# Tuning a Nanobody Against a GspE N-Terminal Domain

Target, the type II secretion system protein GspE N-terminal domain-containing protein from unclassified Candidatus Melainabacteria: MTTKKYLLGEILISLGVLTEVQLNLALKKQEEMDAQGKEHKPIGQILLEHGFISPNDLIEAIKIQTKQKEPI

Starting nanobody: QVQLQESGGGLVQAGGSLRLSCAGSGRTSDIVITAWFRQAPGKEREFVSSIDWSDGSTVYRDSVKGRFTIARDNAANAVYLQMNSLKPEDTAVYYCAAILRGARENYWGQGTQVTVSS

Predicted complex (target, then binder):
């Protein structure tokens, strides 16, 4: 596991499209799936599947994450 | 949009059981996760358990695994938390929360007190 999943969630919160509780619950689900030996599912996919974010929200957050220099 | 009401709290001896209910009203069809959190005096609110309405999957904090069971009541807009083998450290106000599809805010109940005496 890398810390990039938490950075994506932090970007989404800073964009105002995700709450900390939503992120926390999605991370708990991801952790449980991993502990059960299921195929790892990226946090963005879990957030999309639950309708917590839109596809556009995810695309925007990924753009920010991959640039790393983009100001907030 | 959604109102949540917890019930079932009370005073119980260590080793005992309680069943909490979280009844929802309003636009409950948009709920995707119902979760239980708890808060003891002077501490931050902490995650206890959640149930995903889409696939029925559940998550528990480690300290309650095997003792607590979360389940959805299919006939009602309700989720319950069966709490067995209660310990004094389980003493807290228990809150249910609902996470709705597309909403930026989460919905919380008013809380129900659980007190476990040693």
């Amino acid at each position: 596991m890398t810390t990039k999943k938490y950075l994506l969630g932090e970007i989404l919160i800073s964009l105002g499209v995700l709450t900390e509780v939503q992120l926390n619950l999605a991370l708990k689900k991801q952790e449980e799936m991993d502990a059960q030996g299921k195929e790892h599912k990226p946090i963005g996919q879990i957030l999309l599947e639950h309708g917590f974010i839109s596809p556009n929200d995810l695309i925007e957050a990924i753009k920010i994450q991959t640039k790393q220099k983009e100001p907030i | 949009q959604v109102q949540l009401q917890e019930s079932g709290g009370g005073l119980v001896q260590a080793g005992g059981s309680l069943r909490l209910s979280c009844a929802g009203s309003g636009r409950t069809s948009d709920i995707v996760i119902t979760a239980w959190f708890r808060q003891a005096p002077g501490k931050e609110r902490e995650f206890v358990s959640s149930i995903d309405w889409s696939d029925g999957s559940t998550v528990y904090r480690d300290s309650v695994k095997g003792r607590f069971t979360i389940a959805r009541d299919n006939a009602a807009n309700a989720v319950y938390l069966q709490m067995n083998s209660l310990k004094p450290e389980d003493t807290a106000v228990y809150y249910c929360a609902a996470i709705l599809r597309g909403a930026r805010e989460n919905y919380w109940g008013q809380g129900t007190q659980v007190t476990v005496s040693s």

GspE proteins are the ATPases that power type II secretion in bacteria. Structures and outcomes here are all computed, not measured, so any predicted effect on binding may be mistaken. Binder residues are numbered sequentially along the chain, not by an antibody scheme.

## The site

The starting nanobody lies against a target helix carrying V21, Q22, L25, K28, K29 and E32, with T19, H50, G51 and F52 close by. The site is mixed: V21, L25 and F52 offer hydrophobic surface, K28 and K29 bring positive charge, and E32 is acidic.

The binder meets it with all three CDR loops and some framework. I33, A35, F37 and F47 gather around L25, D52 and D55 form salt bridges with K29, and CDR3 reaches Q22, G51 and T19. Each trial swaps one binder residue in the template, the best design so far.

## CDR3 and CDR1 at the hydrophobic patch

The first trial is I99R. I99, in CDR3, rests on the target's Q22, L25 and F52. I99R, within the binding region of the binder, is predicted to strongly disfavor binding to the target, so the template keeps I99. No reliable bound model emerges for R99. A likely reason is that a long, charged arginine is a poor replacement for a hydrophobic side chain beside L25 and F52.

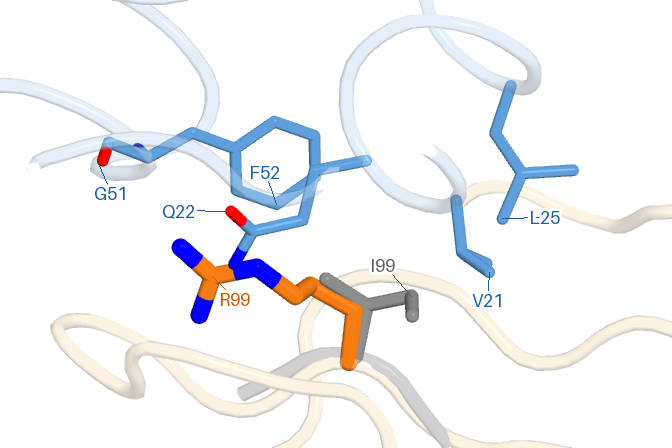
I99R, laid onto the template's pose, with the old side chain gray, the new one orange and target residues V21, Q22, L25, G51 and F52 blue. These views use one predicted model apiece and draw its polar contacts as dashes; the discussion ignores those that don't recur across predictions.

The next trial moves to CDR1 with V32L. V32 sits against H50 and F52 of the target. Computed for V32L: much weaker binding to the target, and V32 stays. The swap keeps the hydrophobic character and adds only a little bulk, yet the modelling settles on no dependable pose. Leucine's extra size may be unwelcome here, but there are no contacts to confirm it.

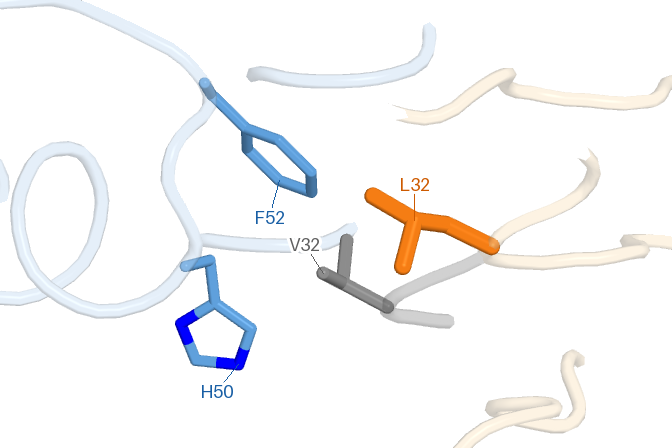
V32L beside target residues H50 and F52.

L100S returns to CDR3. L100 only grazes the target's Q22 and F52. The L100S substitution is predicted to be roughly neutral with respect to affinity for the target, and the template is unchanged. S100 still brushes F52. Elsewhere, N106 now packs against T19 and W108 against V21, while D52 loses its packing on H50 and K65 its salt bridge with E32. A side chain with so little contact probably has little to lose.

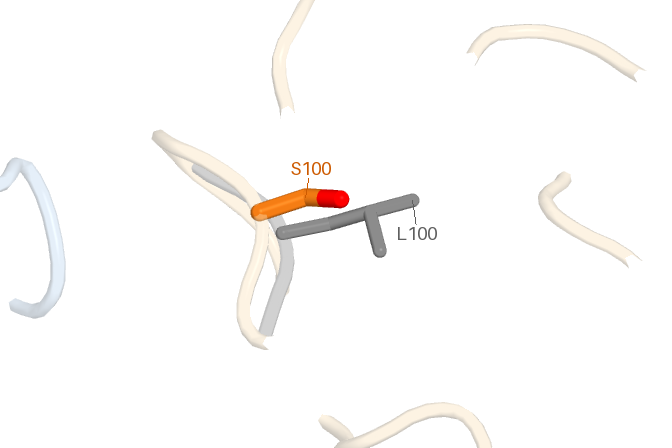
L100S, with no target residue close enough to be drawn.

## CDR2 along the charged helix

V59R tests the CDR2 residue that packs on K28 and E32 of the target. As long as V59R is included, the binder is predicted to underperform the template by a wide margin, so V59 remains. The arginine has no trustworthy modelled pose. It could in principle pair with E32, but it also brings positive charge towards K28 and K29, and that repulsion may be part of the problem.

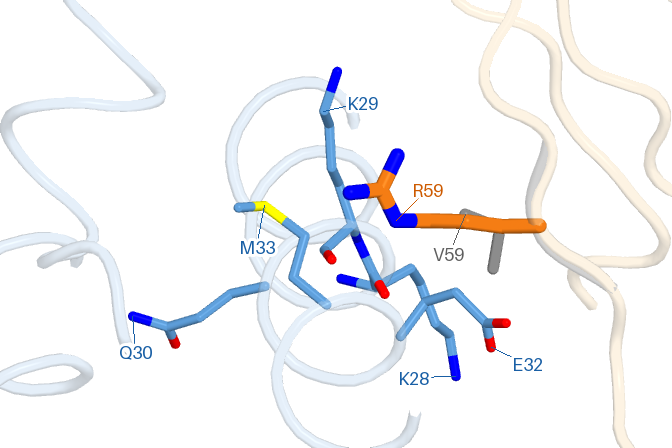
V59R, laid onto the template's pose, near target residues K28, K29, Q30, E32 and M33.

D55R reverses a charge. D55, also in CDR2, holds a salt bridge with the target's K29. Carrying D55R, the binder is expected to attach to the target less firmly, and D55 is kept. The position of R55 is not modelled with confidence. The plain inference is that arginine gives up the attraction to K29 and puts like charge in its place.

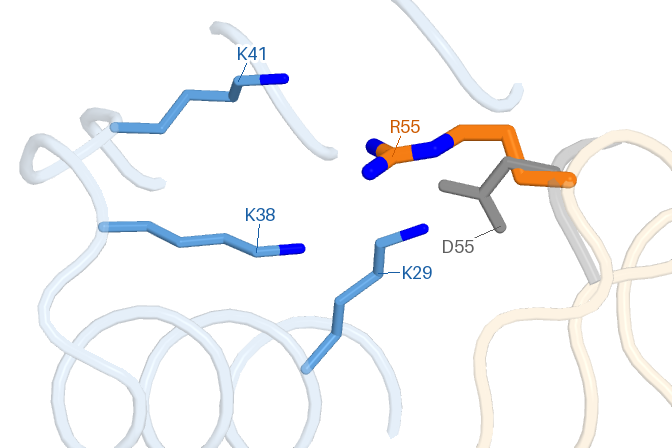
D55R, laid onto the template's pose, near target residues K29, K38 and K41.

## CDR3 by T19, and CDR2 by K29 and E32

N106D changes an amide to an acid in CDR3. N106 hydrogen-bonds to the target's T19 and packs on V21. The N106D variant is predicted to leave this binder better able to bind the target, and D106 enters the template. D106 keeps both contacts and adds packing on T19. W108 also comes to rest on V21, while D52 no longer packs on H50. These shifts are modest, so they explain the gain only in part.

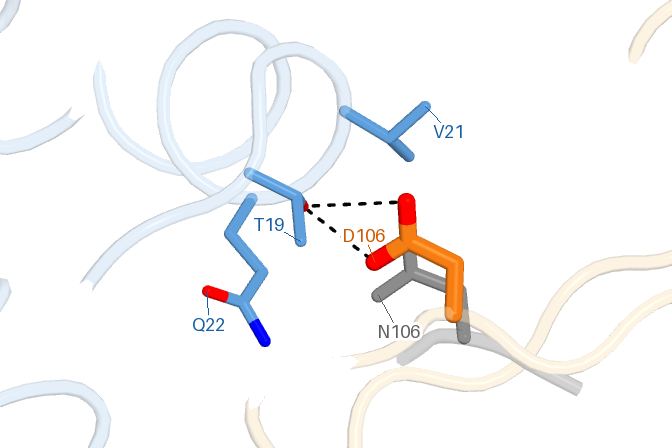
N106D beside target residues T19, V21 and Q22.

T58K places a lysine in CDR2, where T58 does no more than skim the target's E32. T58K, within the binding region of the binder, is predicted to have a near-neutral influence on binding to the target, so T58 stays. Opposite charges might suggest a new salt bridge, but in the model K58 touches E32 as lightly as threonine did. That fits the flat result.

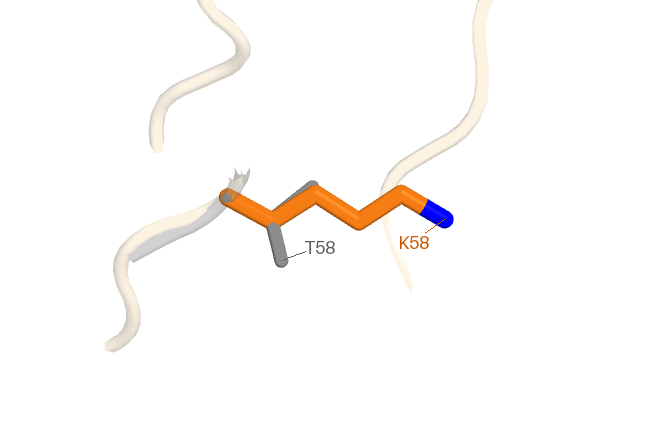
T58K, with no target residue close enough to be drawn.

S57F exchanges a small polar residue for a large aromatic one. S57, in CDR2, makes a hydrogen bond to the target's K29. Computed for S57F: tighter binding to the target, and F57 joins the template beside D106. The phenylalanine packs across K29, E32, M33, Q36 and K38, and D106 gains a hydrogen bond to Q22. The broad new contact surface probably outweighs the lost hydrogen bond.

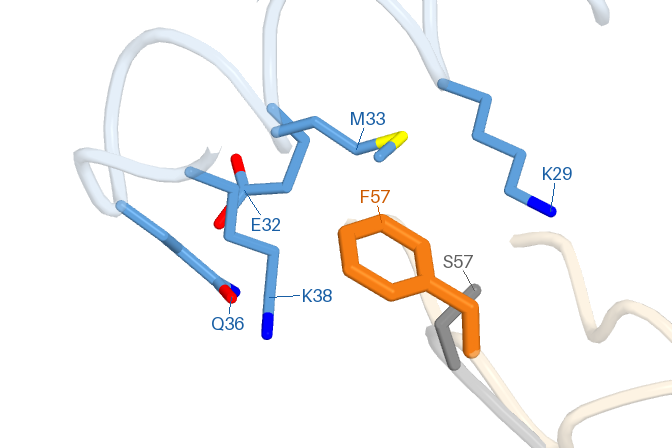
S57F across target residues K29, E32, M33, Q36 and K38.

D55S revisits the salt bridge between D55 and K29 of the target, this time removing the charge without reversing it. The D55S substitution is predicted to reduce affinity for the target, and D55 is retained. S55 merely skims K29, and D52 loses its hydrogen bond to H50. As with arginine here, the missing negative charge is the likeliest reason.

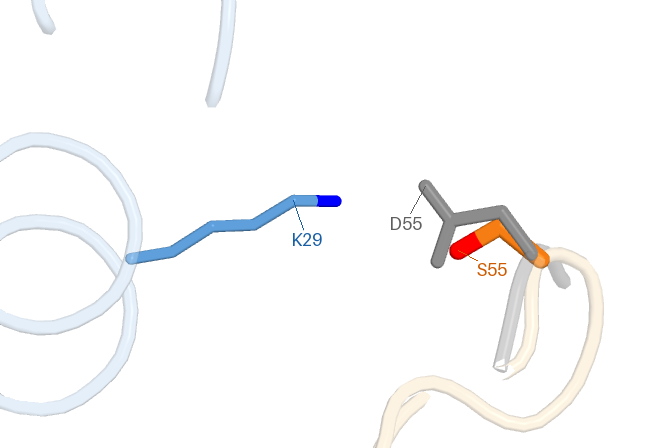
D55S beside target residue K29.

## CDR3 and CDR1 around L25 and F52

D106L tests the newer acid. D106 hydrogen-bonds to the target's T19 and Q22 and packs on T19 and V21. As long as D106L is included, the binder is predicted to fall far behind the template, so D106 stays. No firm pose is found for L106. Leucine might suit V21, but its side chain cannot form hydrogen bonds, which probably matters next to T19 and Q22.

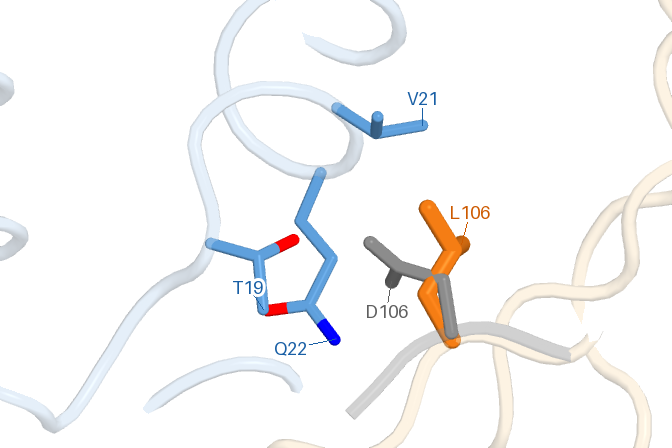
D106L, laid onto the template's pose, near target residues T19, V21 and Q22.

V32H goes back to CDR1, where V32 packs on H50 and F52 of the target. Carrying V32H, the binder is expected to attach to the target much less firmly, and V32 is kept. Yet H32 still packs on both residues and adds hydrogen bonds to H50, one of them to its backbone. The only listed loss is F57's packing on K38. The contacts do not explain so large a drop.

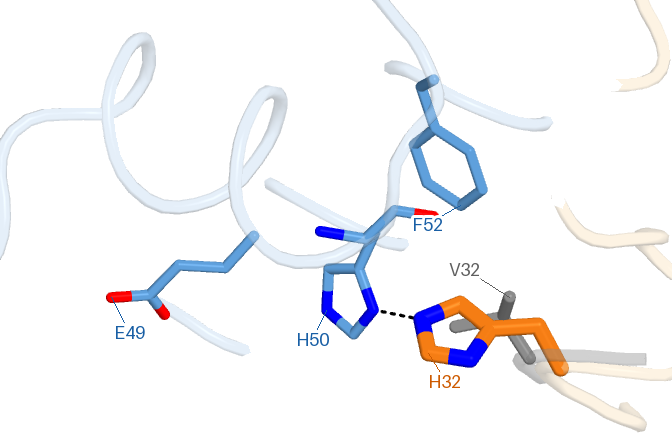
V32H beside target residues E49, H50 and F52.

I99V trims a hydrophobic side chain. I99 packs on the target's Q22, L25 and F52. The I99V variant is predicted to leave this binder better able to bind the target, and V99 enters the template with F57 and D106. V99 keeps all three contacts and adds V21. The backbone of L100 gains a hydrogen bond to Q22, while D106 loses its own to that residue. A slightly smaller hydrophobic residue seems to fit this spot well.

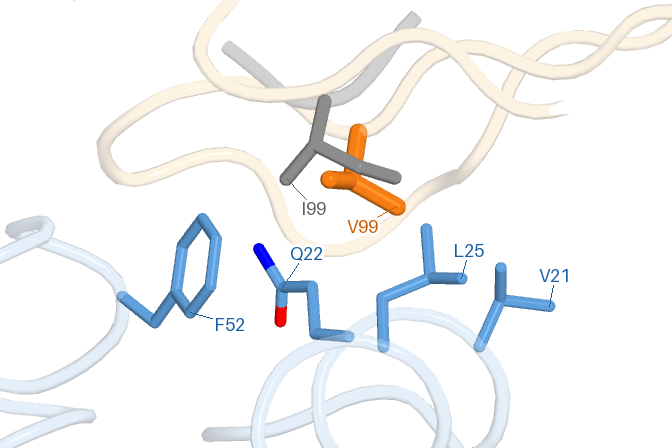
I99V beside target residues V21, Q22, L25 and F52.

A35M enlarges a small CDR1 residue that packs on L25 of the target. A35M, within the binding region of the binder, is predicted to strongly disfavor binding to the target, so A35 remains. The model of the variant is too uncertain to read contacts from. Methionine is hydrophobic too, so its greater size is the more likely difficulty.

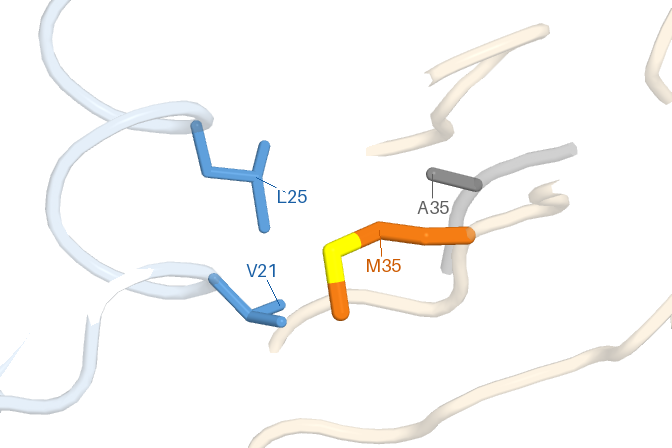
A35M near target residues V21 and L25.

## CDR2 facing L25 and K29

D52Y replaces an acid that forms a salt bridge with K29 and a hydrogen bond to H50 of the target. Computed for D52Y: weaker binding to the target, and D52 stays. Y52 is hardly idle: it packs on K29 and H50 and hydrogen-bonds to the backbone of L25. D106 regains its bond to Q22, but V99 leaves V21 and L25, and L100 loses its backbone bond to Q22. Losing the charge pairing with K29 probably contributes.

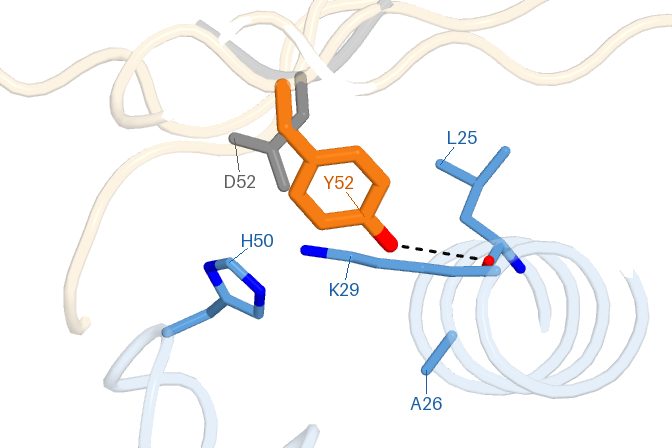
D52Y beside target residues L25, A26, K29 and H50.

D55P removes the same acid that arginine and serine replaced earlier, along with its salt bridge to the target's K29. The D55P substitution is predicted to sharply reduce affinity for the target, so D55 is retained. P55 makes no lasting contact. D52 loses its bond to H50, V99 its packing on V21 and L100 its bond to Q22, though F37 now packs on V21 and D106 bonds to Q22. Again, an uncharged residue cannot replace the pairing with K29.

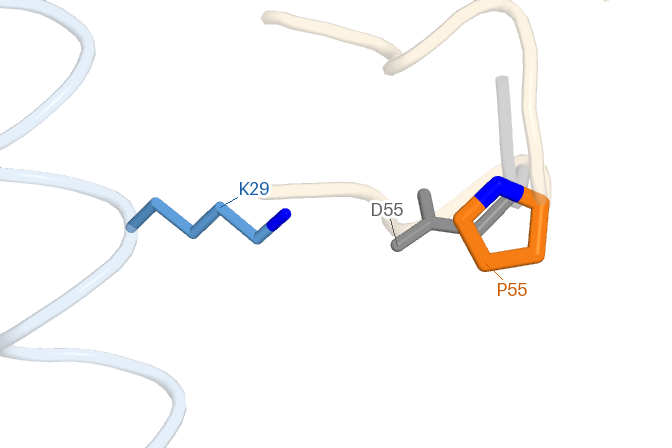
D55P beside target residue K29.

S50Y puts a bulky aromatic where S50 only brushes the target's L25. As long as S50Y is included, the binder is predicted to underperform the template by a wide margin, and S50 stays. Y50 itself packs on L25 and hydrogen-bonds to its backbone. However, F37 and V99 both lose L25, and V99 also loses V21; D106 gains a bond to Q22. The large newcomer may be displacing its neighbors.

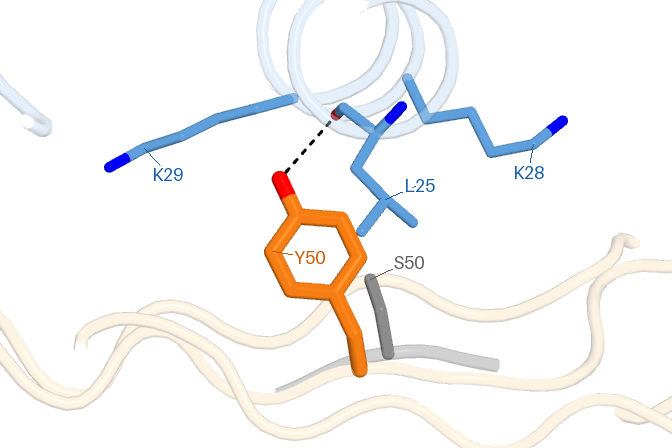
S50Y beside target residues L25, K28 and K29.

F57E challenges the aromatic in CDR2, which now packs on K29, E32, M33 and Q36 of the target. Carrying F57E, the binder is expected to attach to the target far less firmly, so F57 is kept. No sound pose supports E57. Glutamate could attract K29, but it lacks the hydrophobic aromatic surface and would add like charge near E32.

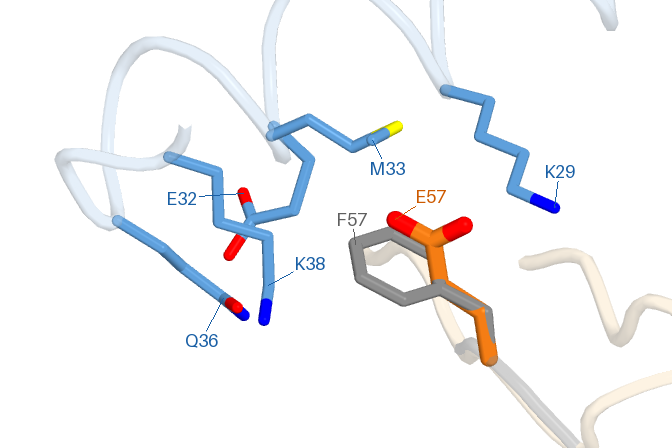
F57E, laid onto the template's pose, near target residues K29, E32, M33, Q36 and K38.

## The final design

The overall best is the template carrying N106D+S57F+I99V, predicted to bind far better than the starting nanobody. Its modelled interface is confident. It also shows R104 of the binder packing on V17 and pairing with D57 of the target, a contact that cannot be credited to any single swap.

Final nanobody: QVQLQESGGGLVQAGGSLRLSCAGSGRTSDIVITAWFRQAPGKEREFVSSIDWSDGFTVYRDSVKGRFTIARDNAANAVYLQMNSLKPEDTAVYYCAAVLRGAREDYWGQGTQVTVSS

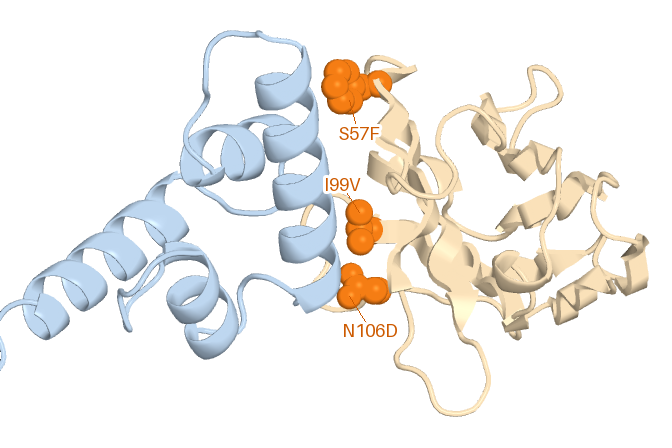
The whole final complex, target pale blue and binder pale orange, with the side chains that differ from the start as orange spheres.

## What this target wants from a binder

Around L25 and F52, the predictions favor compact hydrophobic side chains: valine at 99 and 32, alanine at 35. Arginine at 99 fares badly, as do leucine or histidine at 32 and methionine at 35. Position 50 favors a small serine, since tyrosine there gains contacts of its own yet scores as a large loss in predicted binding.

Facing K29, the predictions favor acids at 52 and 55. Every replacement tried at 55 is predicted to weaken binding, whether positive, polar or rigid, while 52 was tested only with tyrosine. Beside them, position 57 favors a broad aromatic that can lie over K29, E32, M33 and Q36; serine and glutamate both look poorer. Valine at 59 is preferred to arginine.

Near T19 and V21, position 106 favors aspartate over asparagine, and over leucine by a wide margin. Positions 58 and 100 appear tolerant, at least to the one swap tried at each.

The advice, then, is to match acids to K29, keep the side chains around L25 small and hydrophobic, and spread an aromatic along the helix towards Q36. Avoid added positive charge near the lysines and added bulk near L25. New contacts alone are a weak guide: histidine at 32 and tyrosine at 50 both gain hydrogen bonds, and both are predicted to bind much less well.